Scientist: A phenylalanine sits in a loop of our target, a DNA-binding response regulator, beside a helical face rich in aliphatic side chains. The binder is a nanobody, numbered sequentially along its chain rather than by an antibody scheme.

Target: MAKKNILVIEDNHAILDVITLILESEAFNVAGLNKGADFIDHVQEFNPDVIIMDIMLPDIDGRVLLKELKETPSTSHIPVLMISARYNSTNYTLDGISADDFMAKPFNIDELMDKIYALLKK

Starting nanobody: ELQLVESGGGLVQAGGSLTVSCAASGRTAGINLMGWSRQAPGKERELVAVISNGGRPIYADTVKGRFTISRDNAKNTLYLQMNSLKPEDTAMYYCAAWDSSTPYGLYWGQGTQVTVSG

How do they meet?

Colleague: Structures and outcomes alike are computed, with each effect drawn from comparing predicted interfaces rather than from measurement. The binder's L47, V50, I58 and W98 cover the target's helix around V18, L21 and I22, and binder R56 forms a salt bridge with target E26. Each trial alters the best design so far, the parent.

Scientist: Does L33V in CDR1, with S100R in CDR3, strengthen or weaken the complex?

Colleague: It weakens it greatly in the prediction, so the parent stays. Binder L33 rests on target I109, and binder S100 on target P106. The variant cannot be placed reliably, so there are no new contacts to show which change is responsible.

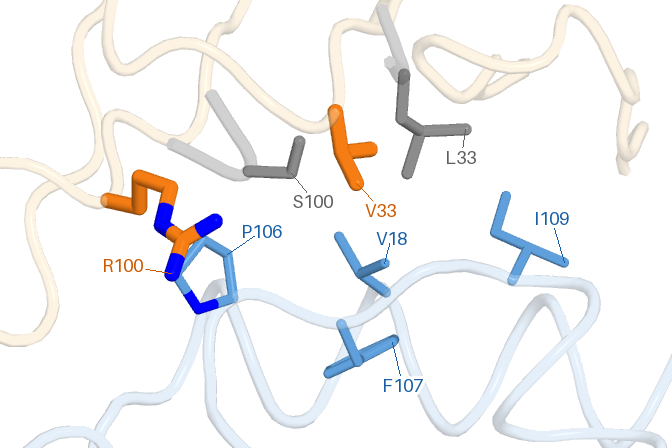
L33V and S100R near target V18, P106, F107 and I109, with old side chains gray, new ones orange and target residues blue. Each close-up shows one of several predicted models, with close polar atoms joined by dashes; the description keeps to bonds found in a majority of the models.

Scientist: Rank D99Y plus S101I, both in CDR3, against the parent. Which binds more strongly?

Colleague: The parent is predicted to, and it stays. Both original residues graze target P106. The tyrosine finds no lasting partner, while the isoleucine lies against target F107 and I109 and makes a backbone-to-backbone hydrogen bond with F107. Other contacts appear too, but the binder shifts, perhaps into a poorer overall fit.

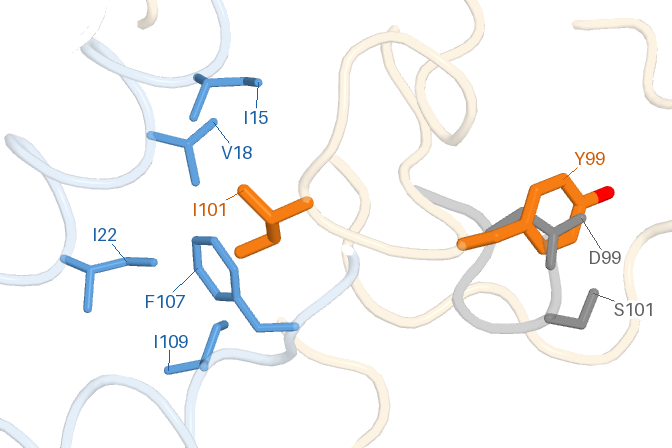
S101I and D99Y near target I15, V18, I22, F107 and I109, with the old binder overlaid on the new pose.

Scientist: Do Y104R and L106E in CDR3 compromise binding?

Colleague: No, predicted binding matches the parent's, and neither is kept. Binder position 104 has no stable contact either way. The leucine sits against target A14, whereas glutamate only brushes A14 and N12, and binder I58 picks up target S25. That leucine's packing seems dispensable.

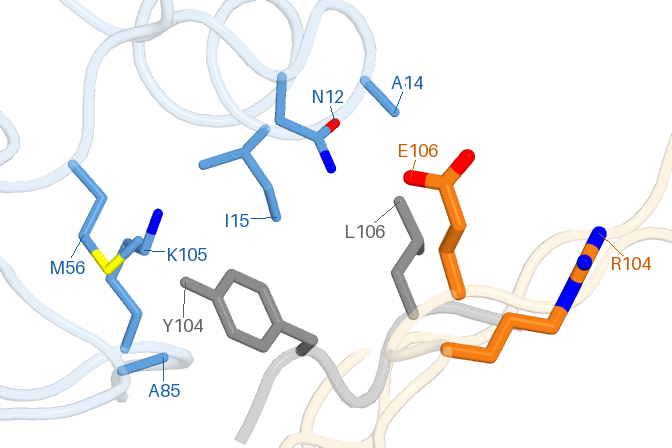
L106E and Y104R near target N12, A14, I15, A85 and K105.

Scientist: Do L33M in CDR1 and S52D in CDR2 cost us anything?

Colleague: No, they gain predicted binding, and this becomes the parent. Methionine keeps leucine's contact with target I109, aspartate presses against I109 where serine hardly reaches, and binder I58 adds target S25. The longer side chains may fill the space better, though their effects aren't separated.

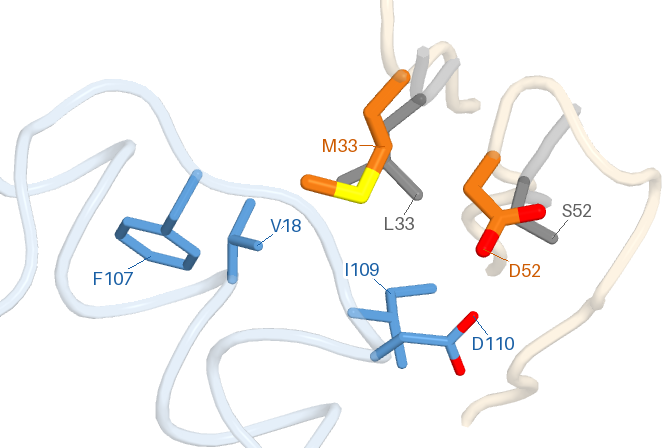
L33M and S52D near target V18, F107, I109 and D110.

Scientist: Do R56E and Y59Q in CDR2 strengthen or weaken the complex?

Colleague: Neither, as modelled, so the parent stays. Here binder R56 leans on target I109 and pairs with target D110. Glutamate keeps the packing but puts like charges together, and the contacts don't explain why that goes unpunished. Binder position 59 skims target L21 either way.

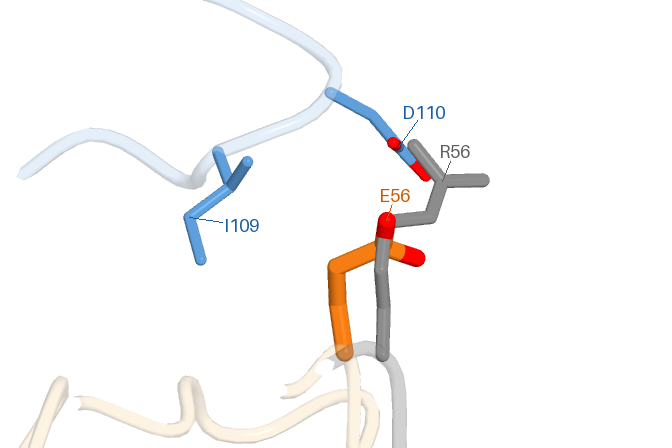
R56E beside target I109 and D110.

Scientist: How does D52S with L106P rank against the parent?

Colleague: They look equivalent in the prediction, so we keep the parent. Serine loosens the contact with target I109, binder I58 leaves target S25, and proline takes over leucine's contact with target A14. Tolerating this reversal hints that binder M33 matters more in the earlier gain, although the proline clouds the comparison.

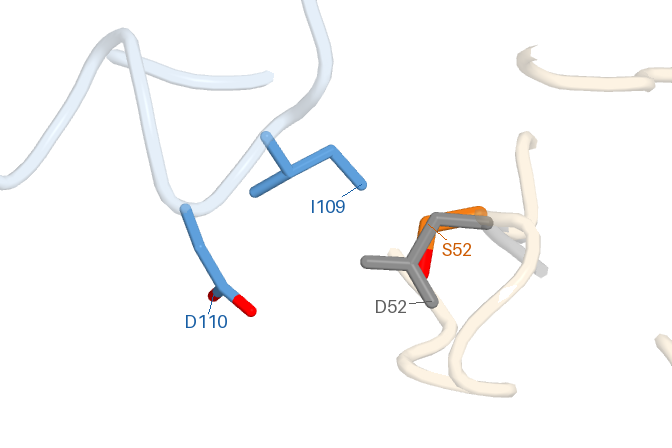
D52S beside target I109 and D110.

Scientist: Does Y104F with L106P compromise binding?

Colleague: No, computed binding is level, and neither is adopted. Unlike the tyrosine, binder F104 hydrogen-bonds to target N12, but through its backbone, which needs no particular ring. Proline again sits on target A14.

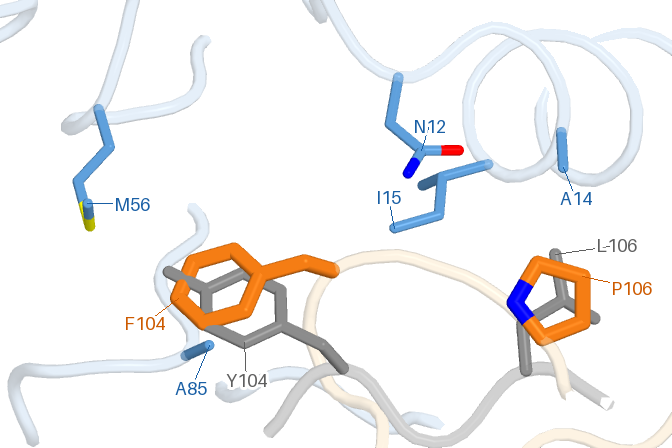
Y104F and L106P near target N12, A14, I15, M56 and A85.

Scientist: Is there a cost to Y59G with S100G?

Colleague: None is predicted; binding holds and the parent remains. Binder position 59 stays at the fringe of target L21, while glycine at 100 gives up most of serine's contact with target P106. Neither side chain appears to carry much load.

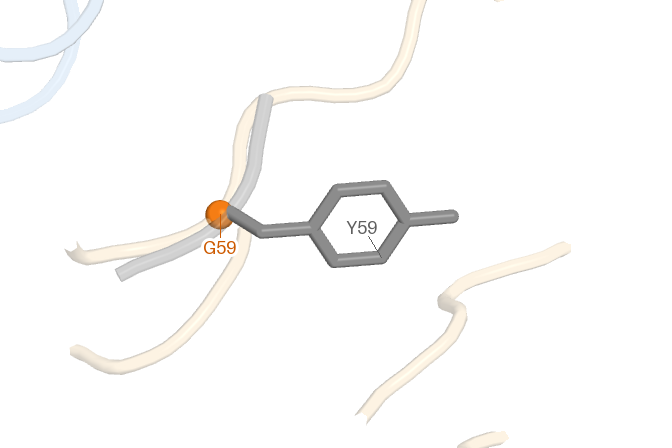
Y59G, with no target residue close enough to draw.

Scientist: Does R56S, with P103R in CDR3, strengthen or weaken the complex?

Colleague: It weakens the modelled complex, and both are dropped. Serine loses the salt bridge to target D110 and most contact with I109. Arginine trades proline's packing on target A85 for a salt bridge with target D11 and hydrogen bonds to target N12 and M56. Since the trial with R56E tolerates losing the D110 bridge, the cost may lie in lost packing or in accommodating the new arginine.

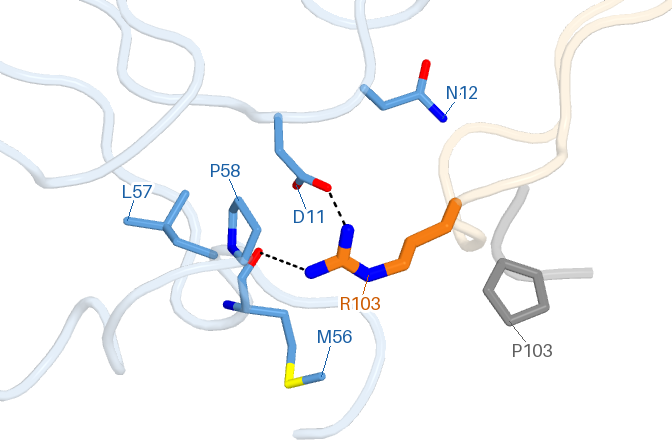
P103R near target D11, N12, M56, L57 and P58, with the old binder overlaid on the new pose.

Scientist: Which binds more strongly, the parent or a variant with Y59N and the CDR3 change T102V?

Colleague: Neither, by the prediction, so the parent stands. Asparagine grazes target L21 as tyrosine does, and binder position 102 holds no steady contact whether polar or nonpolar. Both seem peripheral.

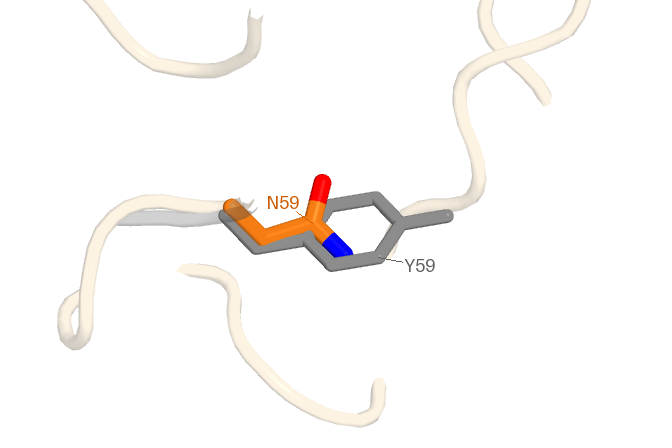
Y59N, with no target residue near enough to show.

Scientist: Does D52F, with W98P in CDR3, compromise binding?

Colleague: Yes, severely in the prediction, and both are discarded. The parent's D52 meets target I109 and its W98 covers target V18, but the variant has no dependable placement. Phenylalanine might crowd the interface, or proline might remove a broad nonpolar surface and distort CDR3.

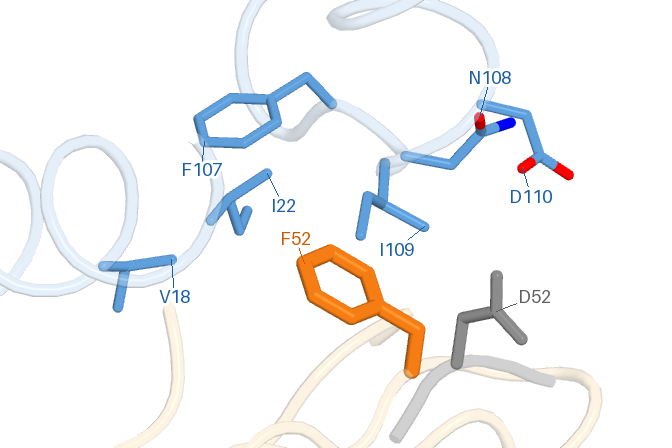
D52F near target V18, I22, F107, N108, I109 and D110.

Scientist: Do R56K and Y104F cost us any binding?

Colleague: No, it is expected to hold, and the parent is unchanged. Lysine, also long and positive, preserves the packing on target I109 and the bridge to D110. Phenylalanine reaches target I15 where tyrosine has no steady partner, while binder P103 slips off target A85.

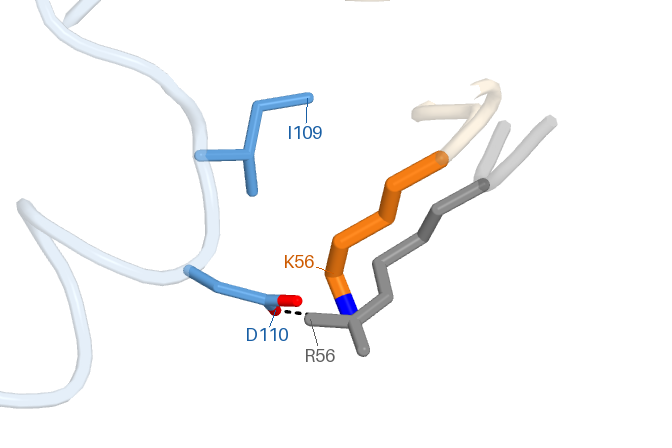
R56K beside target I109 and D110.

Scientist: Does N32H in CDR1, with P103D, strengthen or weaken the complex?

Colleague: It strengthens the predicted complex, and both enter the parent. Asparagine only brushes target F107 and N108. Histidine lies against target P106 and F107 and hydrogen-bonds to the F107 backbone and to N108. A ring bearing polar nitrogens suits a loop offering both kinds of contact. Aspartate largely lets go of target A85, so histidine is the likelier contributor, though it isn't tested alone.

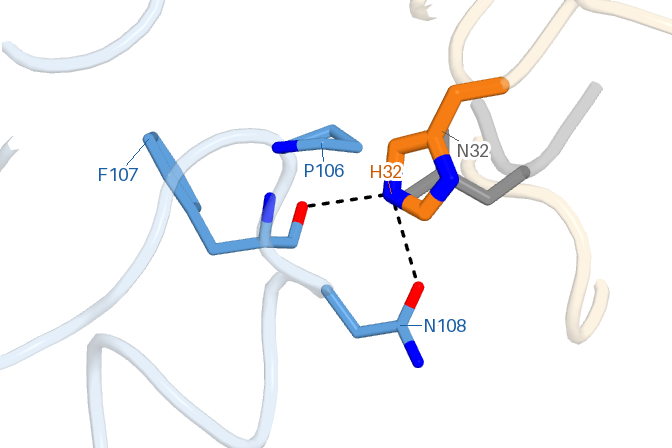
N32H beside target P106, F107 and N108.

Scientist: Where does R56H with Y104W rank against this parent?

Colleague: About level in predicted binding, so neither is kept. Binder R56 now bridges target E26 and D110; histidine substitutes a hydrogen bond to D110 and retains target I109. Binder Y104 now touches target I15 and K105, while tryptophan spreads over I15, V18, P106 and F107. Broader packing may offset the lost charge pairing.

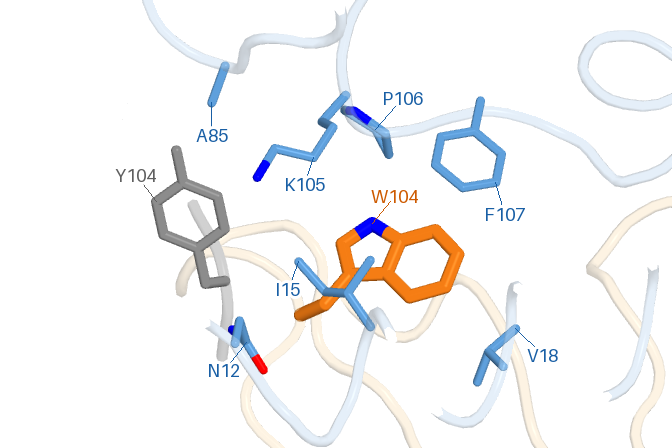
Y104W near target I15, V18, K105, P106 and F107.

Scientist: Do D52Y and Y59S compromise binding?

Colleague: Yes, the computed loss is large, and the parent stays. Binder D52 now hydrogen-bonds to the backbone of target I109. Tyrosine still touches I109 but bonds to target D110 instead. Binder H32 loses its bond to target N108, and binder R56 and I58 come off target I109 and S25, respectively. Binder position 59 remains marginal and tolerates other replacements, so I suspect the bulk at 52 disturbs its neighbours.

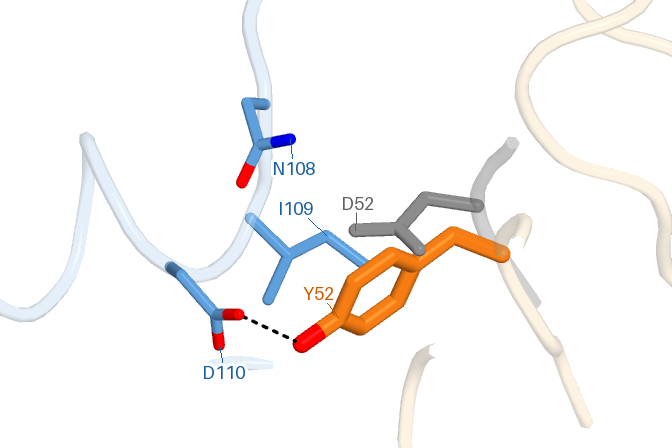
D52Y beside target N108, I109 and D110.

Scientist: Does V50T in CDR2, with L106I, cost us anything?

Colleague: Yes, predicted binding falls, and neither is retained. Valine sits against target L21, which threonine scarcely reaches. Isoleucine keeps the contact with target A14. Elsewhere, binder W98 gains target F107 and binder M33 loses target I109. With binder position 106 so tolerant, the likelier problem is a hydroxyl replacing a methyl opposite the target's leucine.

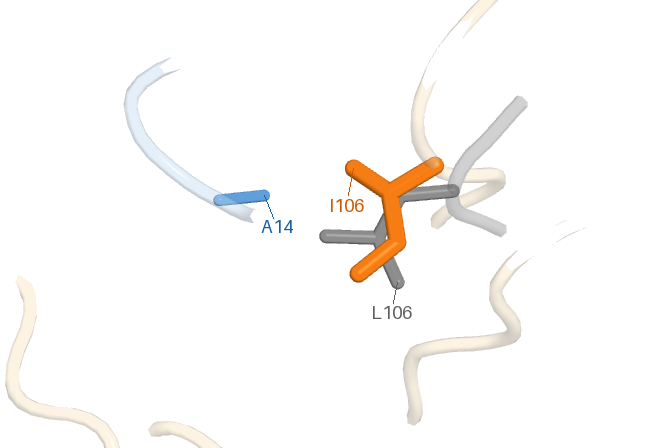
L106I beside target A14.

Scientist: Does I58V in CDR2, with L106A, strengthen or weaken the complex?

Colleague: It strengthens it in the model, and both are carried forward. Valine keeps isoleucine's contacts with target L21, I22 and I109 but drops S25. Alanine only skims target A14, and binder H32 loses its hydrogen bond to target N108. Smaller side chains might let the surfaces settle together, but the contacts don't explain the gain.

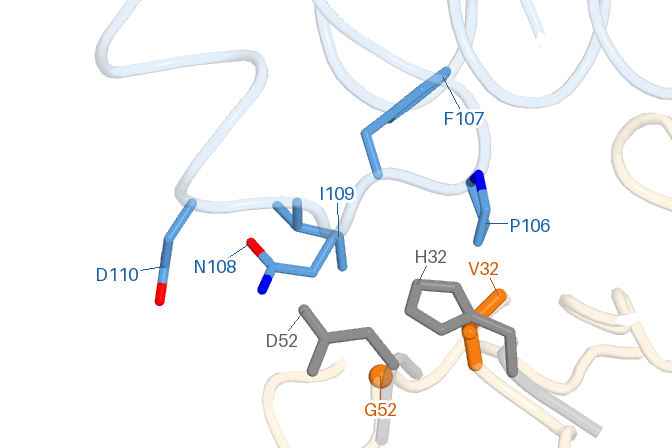
H32V and D52G near target P106, F107, N108, I109 and D110.

Scientist: Take a step back to the trial that precedes that one, on the parent still carrying I58 and L106. How does H32V with D52G rank?

Colleague: That parent is predicted to bind more strongly, so neither change is kept. Valine touches target P106 but loses histidine's packing on F107 and its hydrogen bonds. Glycine gives up the bond to the target's I109 backbone and most of the packing. Either loss could matter. I58V and L106A therefore follow on a binder that retains H32 and D52.

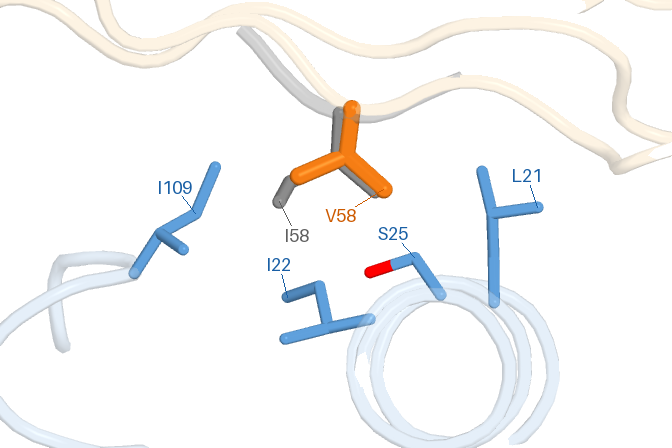
I58V near target L21, I22, S25 and I109.

Scientist: Which design is best overall?

Colleague: The one carrying N32H, L33M, S52D, I58V, P103D and L106A. Its predicted binding is far better than the start's, and its interface is modelled with confidence.

Final nanobody: ELQLVESGGGLVQAGGSLTVSCAASGRTAGIHMMGWSRQAPGKERELVAVIDNGGRPVYADTVKGRFTISRDNAKNTLYLQMNSLKPEDTAMYYCAAWDSSTDYGAYWGQGTQVTVSG

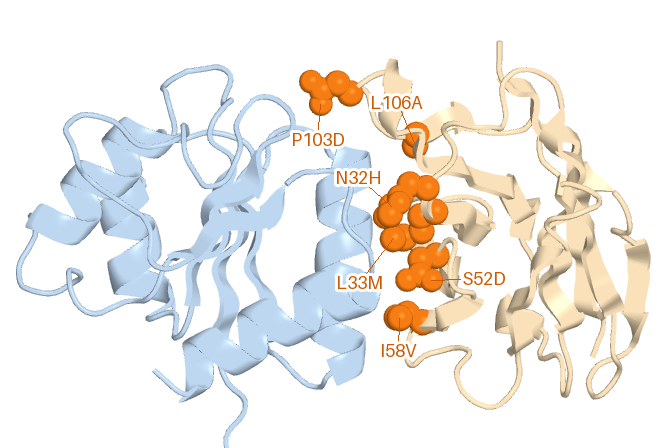
The final complex, with the target pale blue, the binder pale orange and side chains that differ from the start as orange spheres.

Scientist: What does this target want from a binder?

Colleague: The predictions favor nonpolar cover for the target's V18, L21 and I22, supplied by binder M33, L47, V50, V58 and W98. Along the target's stretch from P106 to I109, they favor packing combined with hydrogen bonds to the backbone, as binder H32 and D52 provide. A side chain long enough to reach target I109 suits binder position 56, where positive charge seems optional. Binder positions 59, 104 and 106 accept varied side chains.

Because the changes come in pairs, the cautions are inferences: avoid aromatic bulk at binder position 52, proline at 98, a polar group at 50, arginine at 100 or 103, and removing the hydrogen-bonding groups at 32 and 52 together.